# Changing an antibody against ISG20L2

The starting design is an antibody Fv modelled against the exonuclease domain of human ISG20L2. All structures and binding outcomes here are computed predictions, not measurements.

Target sequence: PRKMVAIDCEMVGTGPKGHVSSLARCSIVNYNGDVLYDEYILPPCHIVDYRTRWSGIRKQHMVNATPFKIARGQILKILTGKIVVGHAIHNDFKALQYFHPKSLTRDTSHIPPLNRKADCPENATMSLKHLTKKLLNRDIQVGKSGHSSVEDAQATMELYKLVEVEWEEHLARNPP

Starting design: VH: QVQLVQSGAEVKKPGASVKVSCKASGYTFTSYYMHWVRQAPGQGLEWVGWINPYSGDTFYAQKFRGRVTMTRDTSISTAYMELSRLRSDDTAVYYCARSGTYYYESAPRFDPWGRGTLVTVSS VL: QAVLTQPPSVSGAPGQRVTISCTGSSSDIGLGYDVHWYQQLPGTAPKLLIYDNSNRPSGVPDRFSGSKSGTSASLAITGLQAEDEADYYCQSYDSSLEGWVFGGGTQLTVL

In silico complex, binder last:
């Protein structure tokens, strides 16, 4: 059986008017929620908008942050060959400039049985905060300091476990 | 109709540079990657690299790093590939091809392709 | 040099079935990446024929089909017609190269 990890990333604004989303933090946890990776990452270009209210990234975090190219190499080494769980995970992979096989990808924002457990429409896109509150009775992303990518990755893994058996069987019968 | 229209054939001497253009129409240029693929006469297809027209980010196949530069002009929906220090074995048809972004297509297919630009390198 | 291995040529008579194999490695097809197929008629650009292993774009007849298993993929053409005479390329993504990789191409001759 393949090993499974969960990932969450935080982005800052780069490029003209800060409209490009660039990776500034990445956290990866294993199946049990133990932290395998958690680093602040320095984008290769000037940060225009730290987006702190949502990202939790501040100027001081960038002082000793790992350069993007190095961090990306470290992250890809962890992800390759594993089942990777995330929430709206396309955005994380895009920020990493990384393809992961569809057959090894699990996106908790797009799993109908998970929505059903939360009494949500099966095809609706639900926020991580909403699903975590409904299904795990836990508040995440609390306050004005921004999100914690470790906390979010851990919540994502726990949510997936709620539907893991059903969804893995579904994917085996209906390969993506 | 989605179309990719490429610049005309080029004849160059060894050591020169060539810049090939690819003008996109019929879709939102900045929402898709643009790839360059070459095909030497009688040979197969060889991927050169991609550009993300939104951010300007590029990624080049190892063989071409240091000699290829990919750029774009979003105001005219046009991608460019420049290959420098040309050698006779760079003689090929150079195609542009569109692909989707990451995650939605786990190894995005190329659709459509431009008609190709023949670059001939001879003394 | 092609990363994915295809037979250099295949042939068949009209009405027959032919298959074209595409063999990769544990870092591309074997890691789970999808396979795409392109048809290249003489003197023309490649055209998408099969994507994501088995899907046909609009306008491609159902006598073209694709499959993938393990480190290999296969393109099947049934009811072979003279117009199918072309070069066929498979394509996938390779994680170790961080790039798109093509097969060497297969020349299909209709006898």

Numbering runs sequentially along each chain. Antibody residues are marked heavy or light; all others belong to the target.

Heavy Pro108 and light Tyr33, Tyr93 and Trp100 surround Phe99. Light Asp34 and Asp52 form salt bridges with Lys102, and light Glu98 with Arg72. Heavy Tyr54 hydrogen-bonds to the His19 backbone.

## Mutant 1

Heavy Ser55 rests against Val20, heavy Asp57 grazes Gln97, and light Asp52 pairs with Lys102. Which way would binding move with heavy Ser55Thr and Asp57Phe plus light Asp52Glu?

Prediction: Probably nowhere, so the starting design stays.

Heavy Phe57 lies against Phe68, Lys69, Arg72 and Gln97, but heavy Thr55 and light Glu52 make only faint contacts. Light Glu98 loses its salt bridge, so gains and losses may cancel.

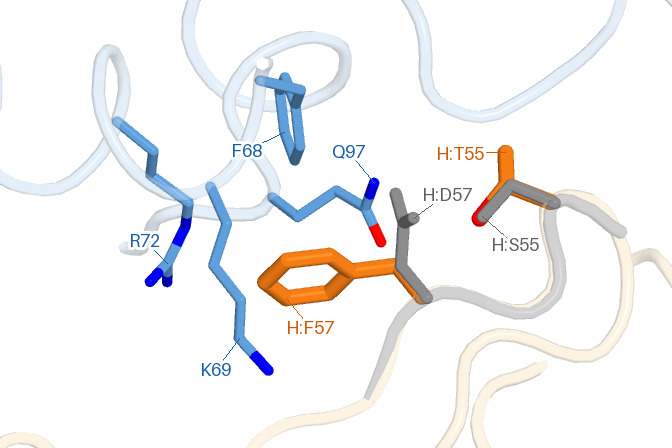
Heavy Asp57Phe and Ser55Thr, overlaid on the new pose near Phe68, Lys69, Arg72 and Gln97, with old side chains gray, new ones orange and target residues blue. Here and below, any dashes link polar atoms that lie close in one sampled model; the discussion ignores those that don't recur across predictions.

## Mutant 2

Heavy Ala107Gly and light Ser27Asp replace residues without steady target contacts. Is this a gain or a loss?

Prediction: Seemingly a large loss, and both are dropped.

The antibody cannot be placed reliably, so contacts offer no explanation and neither change can be blamed alone.

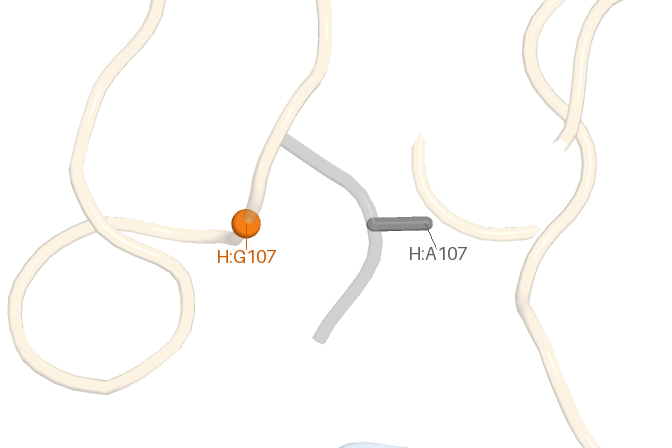
Heavy Ala107Gly, with the old antibody overlaid on the new pose.

## Mutant 3

Light Asp52Glu alone lengthens an acid paired with Lys102. Should we worry about binding?

Prediction: No, it seems unaffected. The starting design stays.

The salt bridge survives, suggesting that the flexible lysine accommodates either acid.

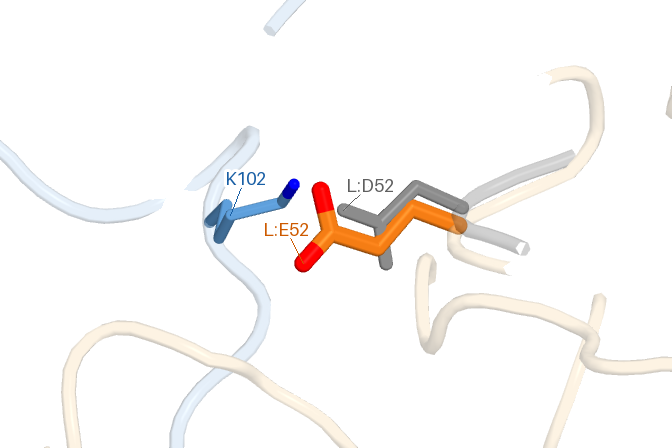
Light Asp52Glu beside Lys102.

## Mutant 4

Heavy Tyr33Phe, in CDR-H1, and heavy Ala107Gly, in CDR-H3, alter residues with no lasting target contact. Is the pair favourable or unfavourable?

Prediction: Strongly favourable. It becomes the running best.

The pose shifts. Heavy Phe33 meets Gln97, heavy Gly107 brushes Phe99, and light Tyr33 and Tyr93 release Phe99. New hydrogen bonds join heavy Asn52 to Gln97, and heavy Tyr54 to Thr14 and the Gly15 backbone. Trimming a hydroxyl and a methyl may let the loops reseat, though their contributions cannot be separated.

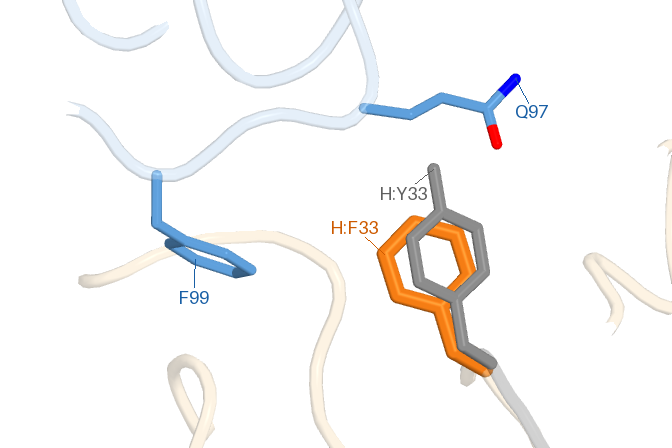
Heavy Tyr33Phe, overlaid on the new pose near Gln97 and Phe99.

## Mutant 5

Heavy Phe33 contacts Gln97 and heavy Ser55 now contacts Pro44, while heavy Glu105 has no steady partner. Is combining heavy Phe33Tyr, Ser55Glu and Glu105Asp affinity-enhancing, affinity-reducing or neutral?

Prediction: Sharply affinity-reducing. The running best stands.

No dependable pose emerges. A long, charged side chain may fit poorly beside Pro44, but three simultaneous changes leave the cause open.

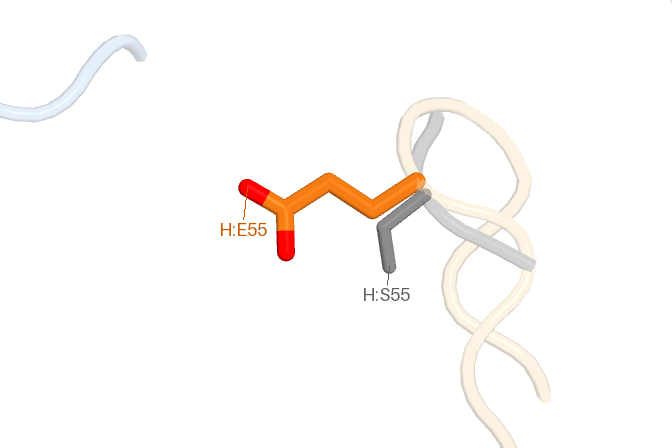
Heavy Ser55Glu, with the old antibody overlaid on the new pose.

## Mutant 6

Suppose heavy Phe33Tyr and Glu105Asp come instead with heavy Ser55Ala, at that same Pro44 contact. Where would binding go?

Prediction: Far downward, most likely. Nothing is kept.

Placement is again uncertain. Alanine is small and neutral, so bulk or charge at heavy 55 cannot explain both losses. The missing serine hydroxyl could matter, as could the shared changes.

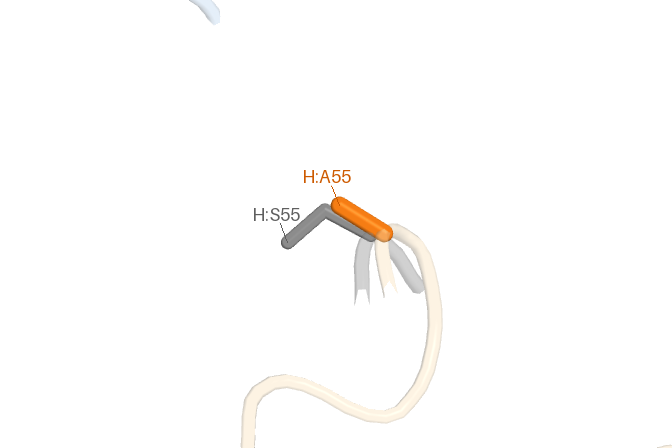
Heavy Ser55Ala, with the old antibody overlaid on the new pose.

## Mutant 7

Heavy Tyr54 engages Thr14, Gly15, Val20 and Cys45; heavy Thr101 skims Lys94 and Phe99; heavy Pro108 rests on Phe99. Light Tyr33 contacts Tyr98 and Pro101, and light Asp52 pairs with Lys102. Do heavy Tyr54Met, Thr101Glu and Pro108Phe with light Tyr33Ile and Asp52Tyr bring a gain or a loss?

Prediction: Seemingly a severe loss. All are discarded.

The model finds no convincing arrangement. Removing hydrogen-bonding groups, a salt bridge and a loop-stiffening proline together plausibly costs too much.

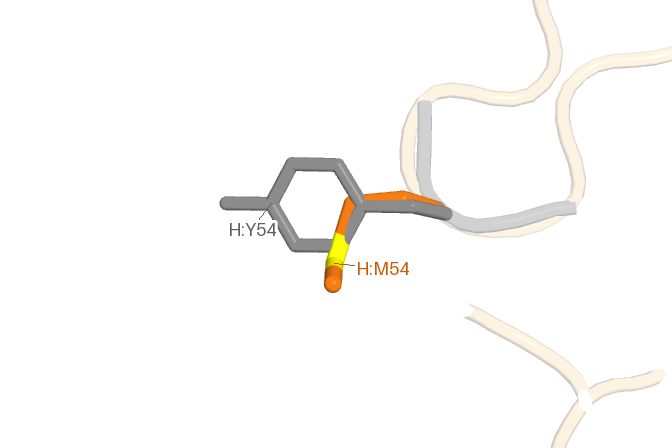
Heavy Tyr54Met, with the old antibody overlaid on the new pose.

## Mutant 8

Heavy Phe33 touches Gln97, heavy Ser55 and Asp57 touch Pro44, and the heavy Thr58 backbone hydrogen-bonds to Lys69. Heavy Glu105 lacks a partner. Might heavy Phe33Tyr, Ser55Thr, Asp57Phe, Thr58Glu and Glu105Asp wreck binding?

Prediction: No, they should enhance it. This becomes the running best.

Heavy Tyr33 keeps Gln97, heavy Thr55 meets Cys45, and heavy Phe57 covers Phe68, Lys69 and Arg72. Heavy Glu58 adds a salt bridge to Lys69, while heavy Asp105 stays unengaged.

An aromatic ring plausibly suits Phe68 and the hydrocarbon stems of lysine and arginine, though no single change earns the credit. The changes shared with mutants 5 and 6 are tolerated here, perhaps because threonine retains a hydroxyl or because the new contacts compensate.

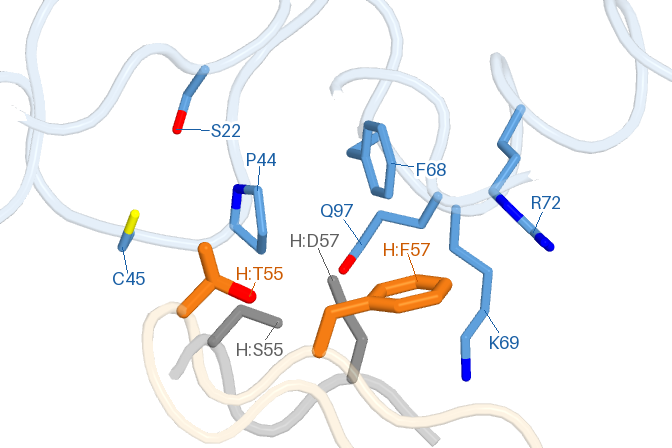
Heavy Asp57Phe and Ser55Thr near Pro44, Cys45, Phe68, Lys69 and Arg72.

## Mutant 9

Heavy Asn52 hydrogen-bonds to Gln97, and heavy Pro108 sits against Phe99. Are heavy Asn52His and Pro108Tyr favourable or unfavourable together?

Prediction: Very unfavourable. Neither is kept.

Both rings still touch those partners, but heavy His52 lacks the hydrogen bond. Neighbours rearrange: heavy Trp50 trades Gln97 for Phe99, and heavy Thr55 leaves Cys45 to bond with Gln97. The larger residues may crowd the interface's centre.

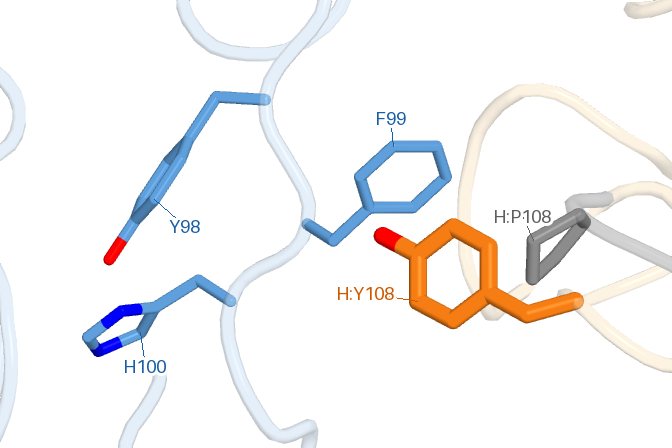
Heavy Pro108Tyr near Tyr98, Phe99 and His100.

## Mutant 10

Heavy Ser106 now has no stable target contact. How would you classify the effect of heavy Ser106Lys on affinity?

Prediction: Neutral. The running best stays.

The lysine finds no partner either, which probably explains the result. Elsewhere, small contacts shift and heavy Glu58 loses its salt bridge without a net penalty.

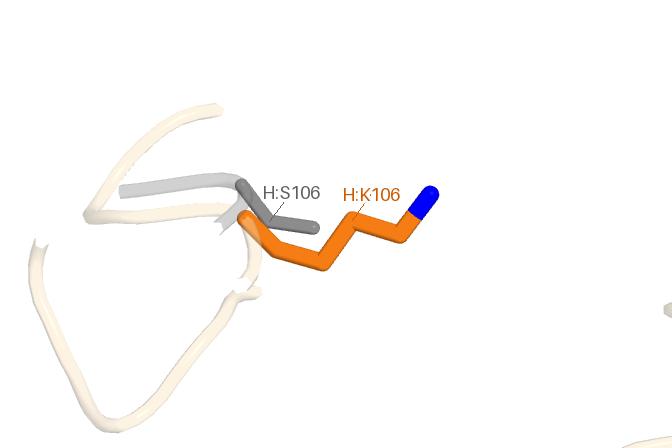
Heavy Ser106Lys in close-up.

## Mutant 11

Light Asp34 and Asp52 both pair with Lys102, while light Asn55 has no steady contact. Which direction would binding take with light Asp34Glu, Asp52Glu and Asn55Glu?

Prediction: Slightly upward, most likely. This becomes the running best.

Light Glu34 exchanges its salt bridge for packing against Lys102 and a hydrogen bond to that residue's backbone. Light Glu52 keeps its bridge, and light Glu55 remains unengaged. Extra reach at light 34 may help, but it is not tested alone.

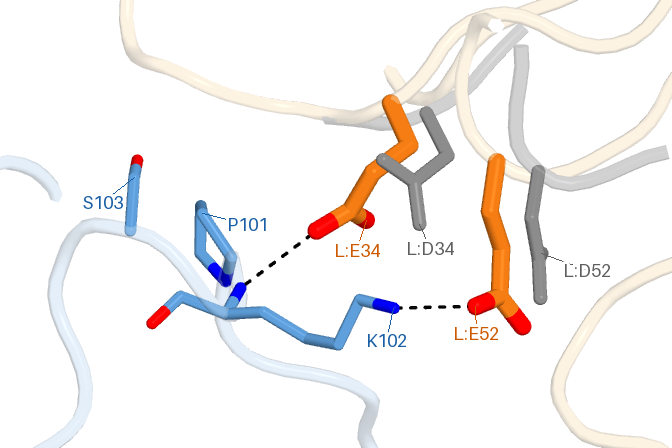
Light Asp34Glu and Asp52Glu near Pro101, Lys102 and Ser103.

## Mutant 12

Light Glu34 lies against Lys102 and bonds to its backbone. Is light Glu34Gln a gain or a loss?

Prediction: Seemingly a loss. Glutamate stays.

Glutamine loses the hydrogen bond and only grazes Lys102. Because the two side chains are similar in size, this single change suggests that negative charge matters beside the lysine.

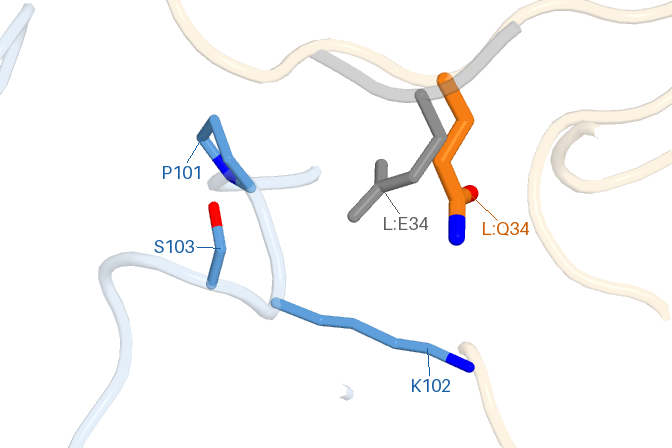
Light Glu34Gln near Pro101, Lys102 and Ser103.

## Mutant 13

Heavy Phe59 brushes Lys69 and Arg72, while heavy Ser31 and light Glu55 lack steady partners. Are heavy Ser31Asp and Phe59Trp with light Glu55Asn cause for concern?

Prediction: No, they seem to leave binding alone. The running best stands.

Heavy Trp59 settles against Lys69 without evident benefit. Heavy Asp31 and light Asn55 remain unengaged, suggesting that charge matters little at those positions.

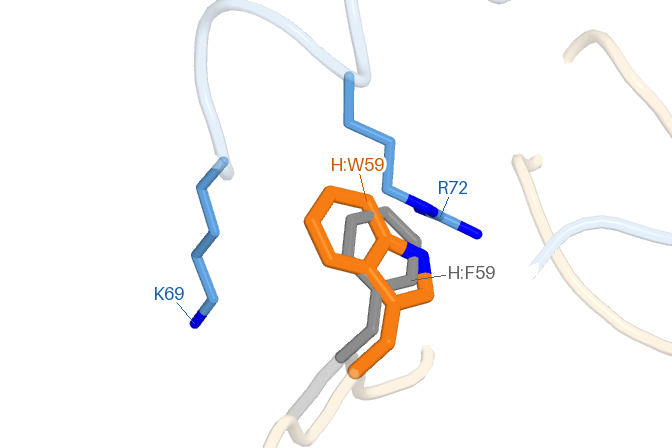
Heavy Phe59Trp near Lys69 and Arg72.

## Mutant 14

Heavy Tyr33 touches Gln97, heavy Phe57 covers Phe68, Lys69 and Arg72, and light Asp28 has no regular contact. Are heavy Tyr33Phe and Phe57Leu with light Asp28Asn favourable or unfavourable?

Prediction: Neither; they look neutral and are not kept.

Heavy Phe33 retains Gln97, heavy Leu57 retains Phe68 and Lys69, and light Asn28 stays unengaged. In this setting, the hydroxyl at heavy 33 seems optional, and a nonaromatic hydrophobic residue may suffice at heavy 57.

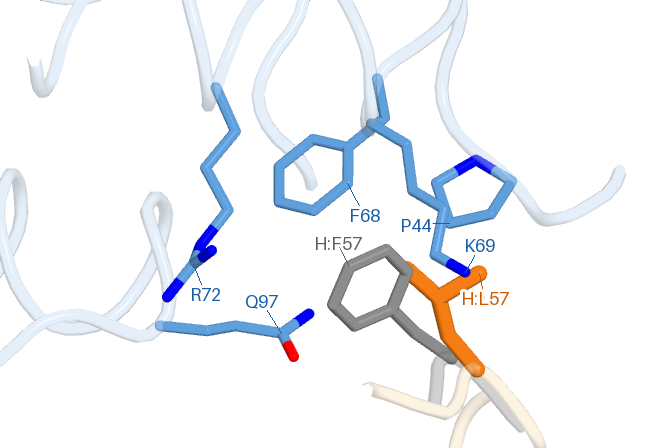
Heavy Phe57Leu near Pro44, Phe68, Lys69, Arg72 and Gln97.

## What the predictions favour

The overall best is mutant 11, predicted to bind far better than the starting design. It carries heavy Ser55Thr, Asp57Phe, Thr58Glu, Glu105Asp and Ala107Gly, with light Asp34Glu, Asp52Glu and Asn55Glu.

Final design: VH: QVQLVQSGAEVKKPGASVKVSCKASGYTFTSYYMHWVRQAPGQGLEWVGWINPYTGFEFYAQKFRGRVTMTRDTSISTAYMELSRLRSDDTAVYYCARSGTYYYDSGPRFDPWGRGTLVTVSS VL: QAVLTQPPSVSGAPGQRVTISCTGSSSDIGLGYEVHWYQQLPGTAPKLLIYENSERPSGVPDRFSGSKSGTSASLAITGLQAEDEADYYCQSYDSSLEGWVFGGGTQLTVL

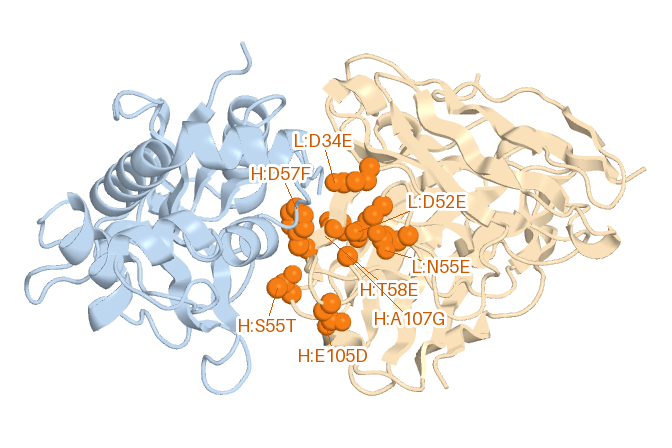
The final complex, with the target pale blue, the antibody pale orange and side chains that differ from the start as orange spheres.

The modelled interface centres on the target stretch from Gln97 to Lys102. Around Gln97, the predictions favour aromatic rings at heavy 33 and 50 and a hydrogen-bonding asparagine at heavy 52. Heavy Pro108 and Tyr103 meet Phe99, light Tyr33 holds Tyr98 and Pro101, and heavy residues 101 to 104 cover His90 and Lys94.

Beside Lys102, they favour acids: glutamate at light 34, and either aspartate or glutamate at light 52. Near Phe68 and Lys69, phenylalanine or leucine fits at heavy 57. The better designs also have serine or threonine at heavy 55 and glycine at heavy 107, although neither position is tested alone.

The predictions argue against neutralising light 34. Less certainly, since these changes came in groups, they also discourage losing the hydroxyl at heavy 55, placing bulky rings at heavy 52 and 108, and replacing several established contacts at once.